Side-chain changes in a nanobody directed at a Xenorhabdus virulence-associated protein

The surface covered by the binder was largely helical, with a hydrophobic patch on one side and acidic side chains and a proline-rich loop alongside it. It belonged to a virulence-associated protein from Xenorhabdus, possibly a single domain of that protein, and the binder was a nanobody of 118 residues. All structures and binding outcomes described here were computed, and none was measured in an experiment.

Target sequence: MTKRMPPHPECYISEEMVHLNMSLKELAQAMDVSPSTIWQLVEGRVAVTPAMAVRLSIALGSTAEMWLRLQEAYTAAIEK

Starting nanobody sequence: QVQLVETGGGLVQPGGSLKLSCAASGSISSFYSVGWYRQAPGKQRELVATMILESITYSEDSVKGRFTISRDNAKNTVYLQMNSLKPEDTAVYYCNARLSPYDRREYWGQGTQVTVSS

The predicted pose of the binder on its target:
Amino acid sequence: MTKRMPPHPECYISEEMVHLNMSLKELAQAMDVSPSTIWQLVEGRVAVTPAMAVRLSIALGSTAEMWLRLQEAYTAAIEK
Amino acid sequence: QVQLVETGGGLVQPGGSLKLSCAASGSISSFYSVGWYRQAPGKQRELVATMILESITYSEDSVKGRFTISRDNAKNTVYLQMNSLKPEDTAVYYCNARLSPYDRREYWGQGTQVTVSS
Repeated sequence: MTKRMPPHPECYISEEMVHLNMSLKELAQAMDVSPSTIWQLVEGRVAVTPAMAVRLSIALGSTAEMWLRLQEAYTAAIEK
Repeated sequence: QVQLVETGGGLVQPGGSLKLSCAASGSISSFYSVGWYRQAPGKQRELVATMILESITYSEDSVKGRFTISRDNAKNTVYLQMNSLKPEDTAVYYCNARLSPYDRREYWGQGTQVTVSS
């Protein structure tokens, strides 16, 4: 039986950007980070840190706790 | 298995234009992200332009407004339109793709040389 991997938080970030019709530049501005940082987040090149989770919750909604739980679930799954 | 093959590189004068193509083959249902990277001699490979979920685009400041990434899903092909080329754009250009956010695998082409010189 094949277990489904939890998606990387990048999937939720990028899908919400599409849903909100938000550009990468607009998200970077809303989060007060560089566009390069957003690109790294949506490509899964950097993990969602507590500080980044707060910024994500402000810009995209939900809560910082939710964003951190998504990261933690993904990290736990790849370590198995 | 996915294979990426770049074409369209060459020698061009400053101010000129080139259009690079990246043909994807293999078992492909969709792309999560596609992108173009470049590596000049003695430098690290750097992102040039990328497209995520067919609509989110990002490009480096040095090429912003001059390079445009696009794709043709019917042909499984990704393009990079390069305008107003400068000598500093000289590099080997690589196509990159990821098929799914659930999978960390990246696929890379072998690269195509772009040389901007008078």

Residues were numbered sequentially along each chain, without an antibody numbering scheme. In the starting model, the nanobody's CDR2 lay over target V18, L24, W39 and V42, while CDR1 and CDR3 reached target E10 and E43. Each step made one or more changes to the best design so far, called the reference, and was compared with it.

Under S33R, in CDR1, predicted binding was far worse. The serine had donated a hydrogen bond to target E43, whereas the arginine variant could not be placed reliably on the target. Although arginine complements glutamate in charge, it was probably too long for a site where a small hydroxyl already reached its partner.

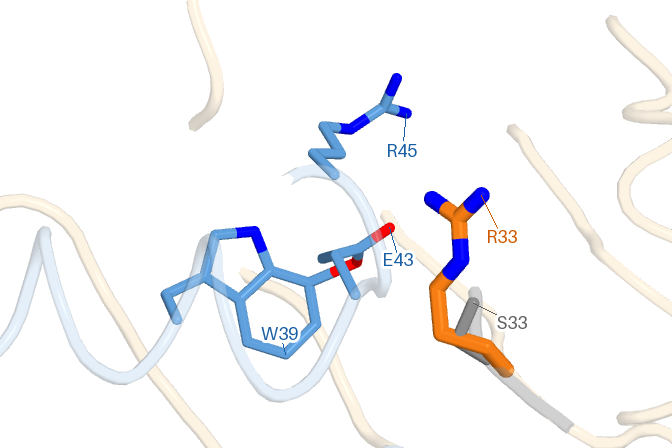
S33R beside target W39, E43 and R45, with the old side chain gray, the new one orange and target residues blue. These views use one predicted model apiece and draw its polar contacts as dashes; the text counts only contacts that most of the models share.

Benchmarked against the reference, the Y58F variant ranked about equally for predicted binding and was not kept. Both rings at this CDR2 position lay against target L24, P35, S36 and W39, suggesting that the aromatic surface mattered and the hydroxyl was dispensable. Framework K64 also ceased to lie near the like charge of target K25, without evident benefit.

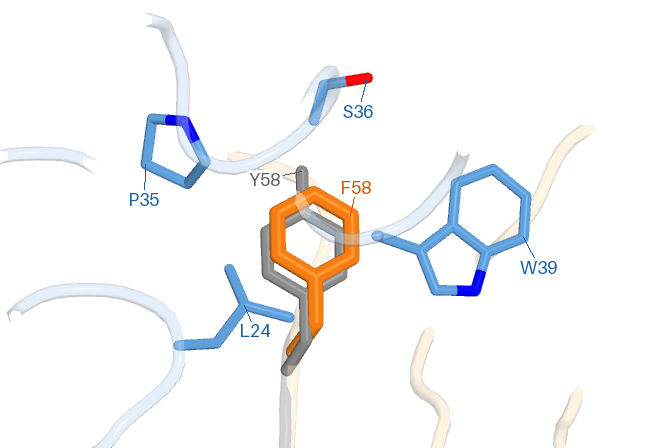
Y58F with target L24, P35, S36 and W39.

In summary, Y102H in CDR3 was a neutral change in the prediction, and the reference stood. Tyrosine had rested on target P7, while the smaller histidine only grazed M5, P6, P7 and C11, and nanobody Y32 lost its packing against target E10. The tyrosine's contact therefore seemed to contribute little.

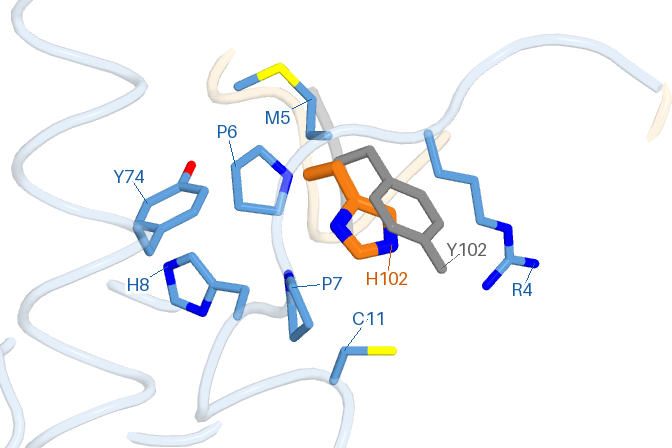
Y102H with target R4 through H8, C11 and Y74.

The variant combining L53Y, I56L and P101L, set against the reference, was predicted to be a far weaker binder. In CDR2, L53 had covered target S14, E15 and V18, and I56 had covered S14, M17, V18 and L24; in CDR3, P101 had met E10 and C11. No dependable arrangement of the complex emerged. Added bulk or altered branching may have spoiled the fit, but no single change could be blamed.

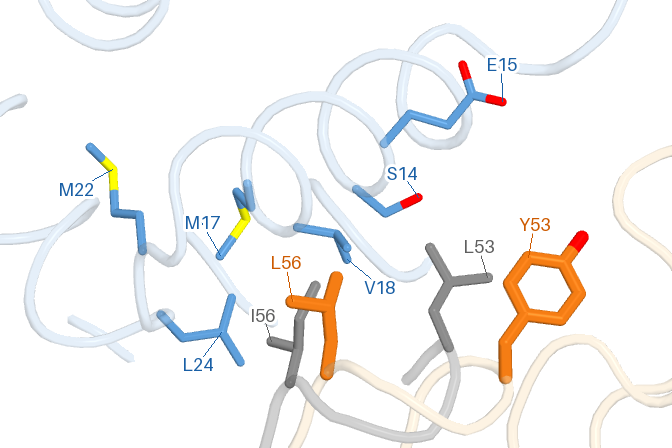
I56L and L53Y with target S14, E15, M17, V18, M22 and L24.

The next step combined L53M, Y102R and E106Q, which improved predicted binding and gave a new reference. M53 stayed against target S14 and E15 but left V18. R102 packed along target R4 and P7 and hydrogen-bonded to the M5 backbone, despite the like charge of R4. Q106 gave up a salt bridge to target R45. Elsewhere, nanobody P101 and R104 gained hydrogen bonds to target H8, Y32 shifted its packing from target E10 to C11, and R98 lost its salt bridge to target E43. A closer grip on the proline-rich loop plausibly outweighed the losses, although the three changes were not separated.

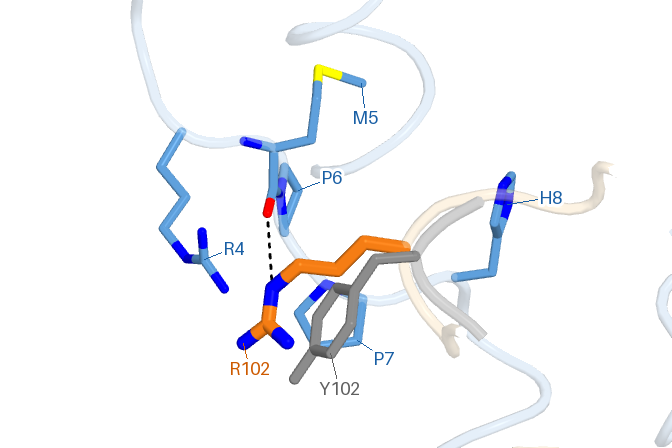
Y102R with target R4, M5, P6, P7 and H8.

Under I52D, in CDR2, computed binding fell sharply, and no convincing complex was obtained. Isoleucine had packed against target V42. Aspartate would put a charge against that nonpolar side chain and near the acidic E43, which probably explained the loss.

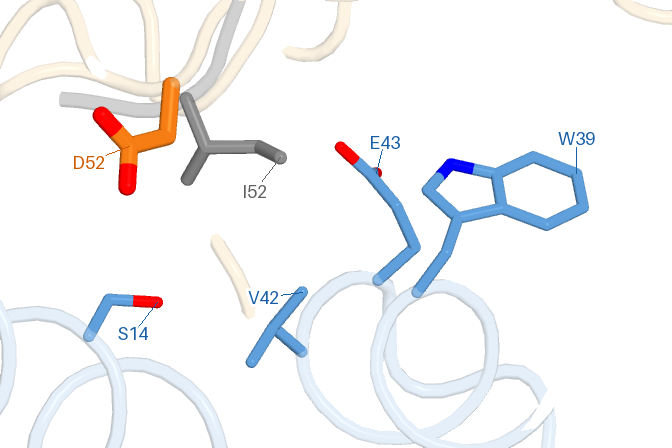
I52D, overlaid on the earlier design's pose, with target S14, W39, V42 and E43.

Benchmarked against the reference, E54G ranked lower for predicted binding and was set aside. Neither residue at this CDR2 position made steady contact with the target. Nanobody R98 regained its salt bridge to target E43, while Y32 lost a hydrogen bond to the target E10 backbone. These indirect shifts did not clearly explain the result.

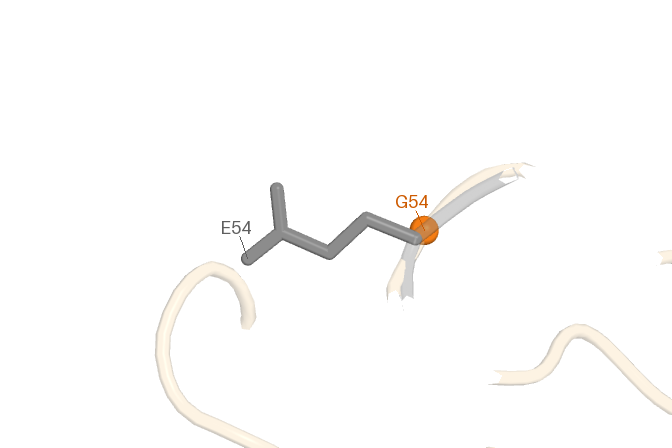
E54G, with no target residue close enough to be drawn.

The prediction for R98G, in CDR3, amounted to a large setback. Arginine had formed a salt bridge with target E10 and a hydrogen bond to the E43 backbone. Glycine could supply neither, and the variant found no well-defined position on the target, suggesting that R98 anchored the loop to the acidic patch.

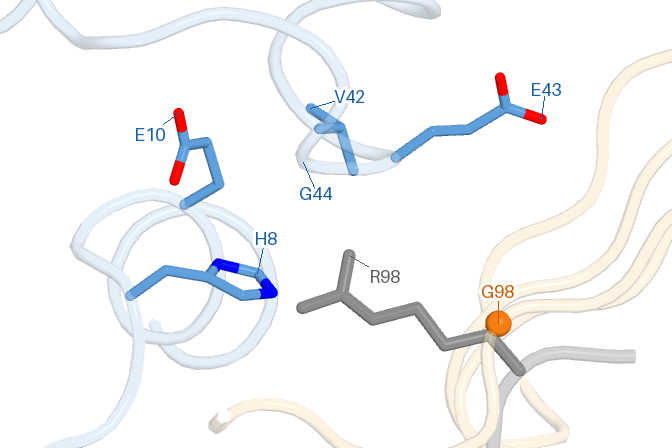
R98G with target H8, E10, V42, E43 and G44.

The P101S variant, set against the reference, was a stronger binder in the model and replaced it. Like proline, serine made a backbone-to-backbone hydrogen bond with target H8 and lay against C11; meanwhile nanobody M53 came into contact with target V18. Releasing the proline ring may have let CDR3 settle more comfortably, but the local contacts revealed no cause.

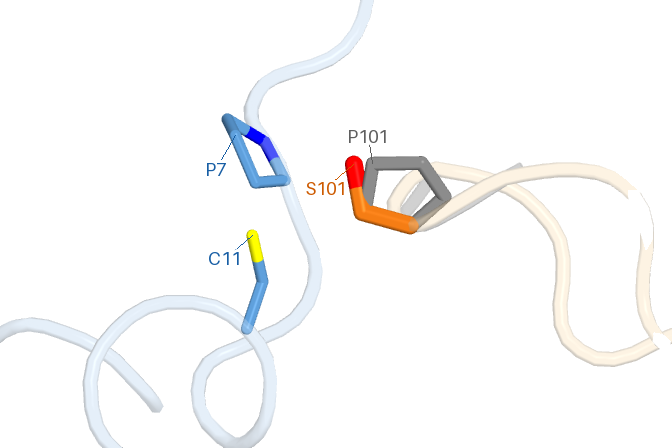
P101S with target P7 and C11.

The following step combined I52Q, R98T and R104W, which greatly worsened predicted binding. I52 had only brushed the target around V42 in this reference, but R98 had formed salt bridges with target E10 and E43, and R104 had paired with E10 and contacted H8 and G44. The variant's placement was uncertain. Removing both positive charges from the acidic patch was a likely cause, though the glutamine may have contributed.

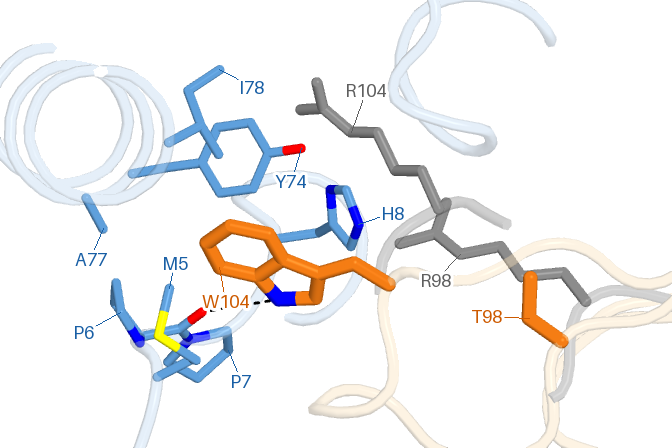
R104W and R98T with target M5 through H8, Y74, A77 and I78.

Under E54G, T57E and L99P together, predicted binding was better, and all three were carried forward. Position 54 in CDR2 and position 99 in CDR3 had no steady target contact before or after, and CDR2 position 57 only skimmed target L24 in either form. Nanobody Y32 regained packing on target E10, while M53 lost V18. The contacts did not account for the gain. Since E54G alone had been unfavorable in an earlier reference, either its effect depended on context or the accompanying changes outweighed it, perhaps through loop shape.

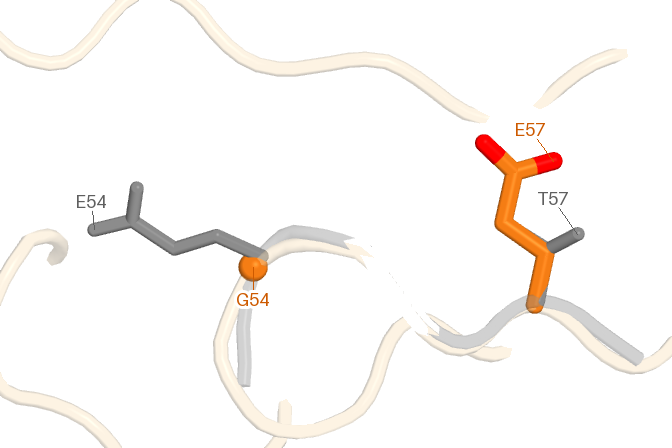
T57E and E54G, with no target residue near enough to be drawn.

Benchmarked against this new reference, the variant with Y32V, I52L and S101D ranked far lower for predicted binding and had no credible docked structure. Y32 had packed against target E10, C11 and S14 and hydrogen-bonded to S14 and the backbones of E10 and V42. Valine lacked both its reach and its hydroxyl. Leucine also altered the shape facing target V42, and aspartate brought negative charge near target E10, where serine had met H8 and C11. Any of these could have contributed.

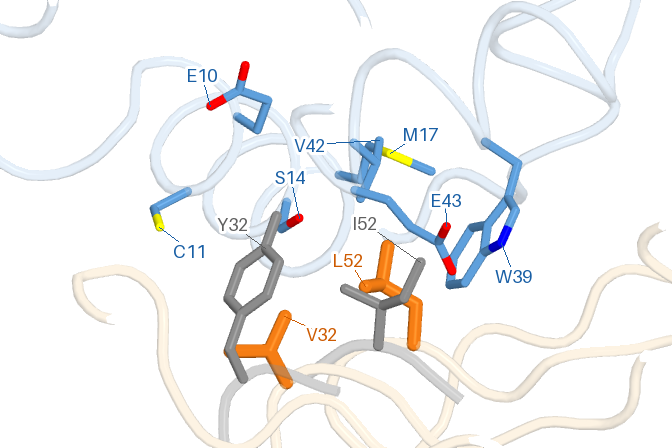
Y32V and I52L with target E10, C11, S14, M17, W39, V42 and E43.

Taken together, S55D, S101N and D103L were a large predicted setback, leaving the binding mode unresolved. S55 in CDR2 and D103 in CDR3 had made only glancing contact with target V18 and H8, respectively, whereas S101 had sat closely against H8 and C11. Asparagine may have crowded that site, but the step could not distinguish among the changes.

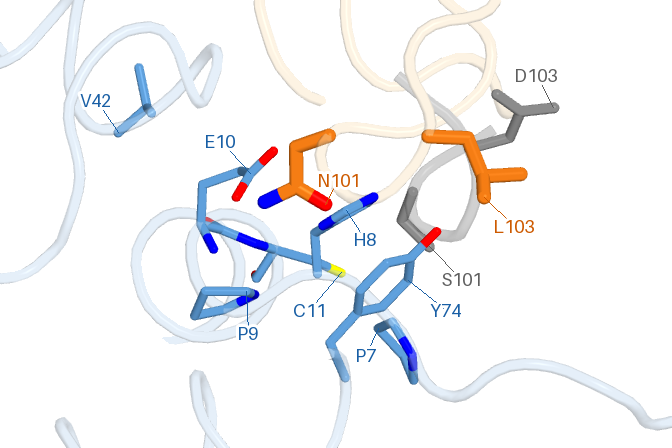
S101N and D103L, overlaid on the earlier design's pose, with target P7 through C11, V42 and Y74.

The variant with Y32I, T50N and R102Q, set against the reference, was expected to bind far more weakly and could not be positioned with confidence. Isoleucine removed the ring and hydroxyl of Y32, while T50 in CDR2 had only lightly touched target W39 and E43. R102 had stretched along target R4 through P7, with hydrogen bonds to the M5 backbone and, through its own backbone, to Y74. Disturbing two extensive contacts at once probably contributed, though their shares were unknown.

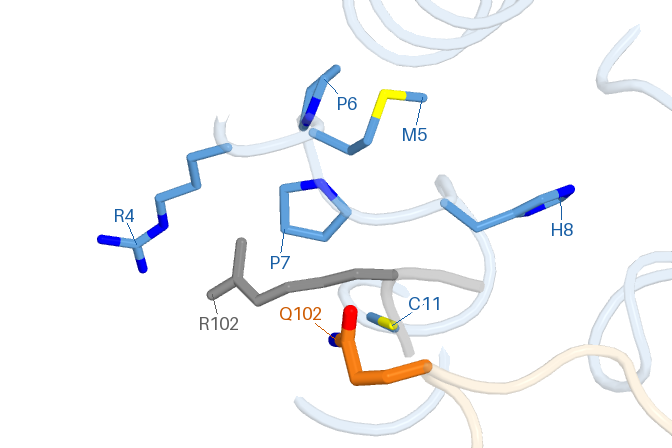
R102Q with target R4 through H8 and C11.

Another step combined S33R, I52S and R102N, which severely worsened computed binding and yielded no trustworthy complex. It replaced the serine bonded to target E43, removed the nonpolar side chain against target V42 and shortened the residue lining the proline-rich loop. S33R had been very unfavorable alone and might have sufficed, so little could be inferred about the other two.

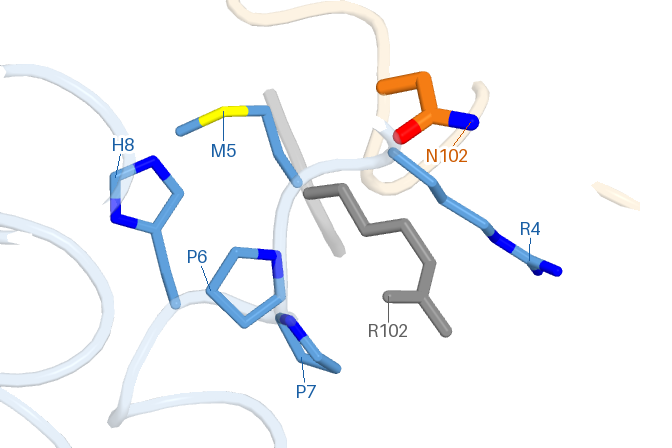
R102N, overlaid on the earlier design's pose, with target R4 through H8.

Under S55L, R98K and R102Y, predicted binding was far worse. L55 packed against target V18, but K98 retained only the hydrogen bond to the target E43 backbone, losing both salt bridges, and Y102 held only target P7. Nanobody S101 lost its bond to target H8 and Y32 its packing on E10, while M53 and R104 gained packing on target V18 and Y74, respectively. The added packing apparently could not offset a weakened CDR3 network, and lysine did not reproduce arginine's contacts despite sharing its charge.

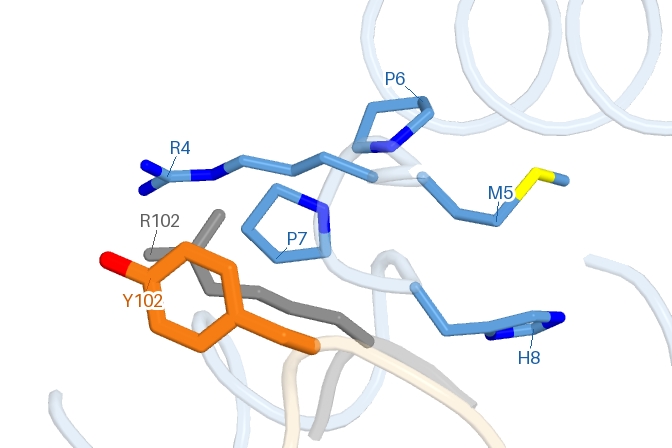
R102Y with target R4, M5, P6, P7 and H8.

Benchmarked against the reference, S55D alone ranked about equally for predicted binding and was not retained. Aspartate lay against target V18, which serine had scarcely reached, and nanobody R102 lost its packing on target M5. This tolerance pointed to S101N, D103L or the combination as the source of the earlier loss involving S55D.

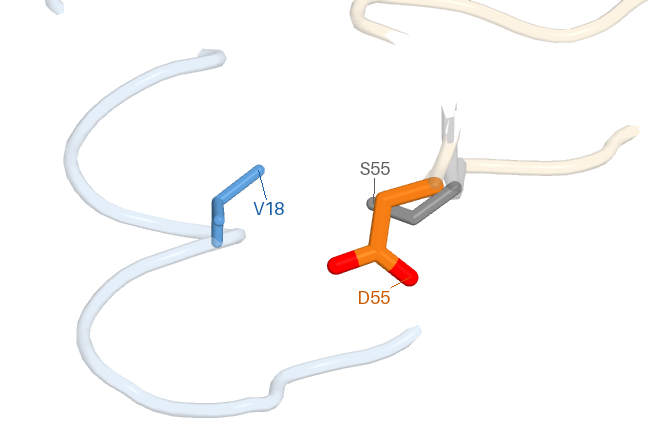
S55D beside target V18.

The best design overall carried L53M, E54G, T57E, L99P, P101S, Y102R and E106Q. Its predicted binding was far better than that of the starting nanobody, although the modelled interface was only moderately confident.

Final nanobody sequence: QVQLVETGGGLVQPGGSLKLSCAASGSISSFYSVGWYRQAPGKQRELVATMIMGSIEYSEDSVKGRFTISRDNAKNTVYLQMNSLKPEDTAVYYCNARPSSRDRRQYWGQGTQVTVSS

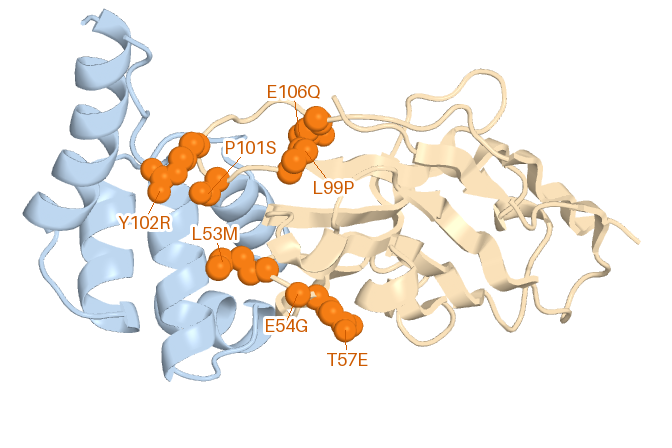
The final complex, with the target pale blue, the binder pale orange and side chains differing from the start shown as orange spheres.

The predictions favored a binder that met the target's acidic E10 and E43 with arginines at 98 and 104, a small hydrogen-bonding residue at 33 and tyrosine at 32. Single changes supported R98 and S33 directly, whereas the case for Y32 and R104 rested on contacts and combined changes. The hydrophobic patch was best served by isoleucines at 52 and 56 and an aromatic ring at 58, with framework L47 against target W39 and Y37 bonded to target R45. Along the proline-rich loop, the predictions favored serine at 101 and, less certainly, arginine at 102. They argued against arginine at 33, negative charge at 52 and removal of the arginine at 98, and gave no support to larger side chains at 101.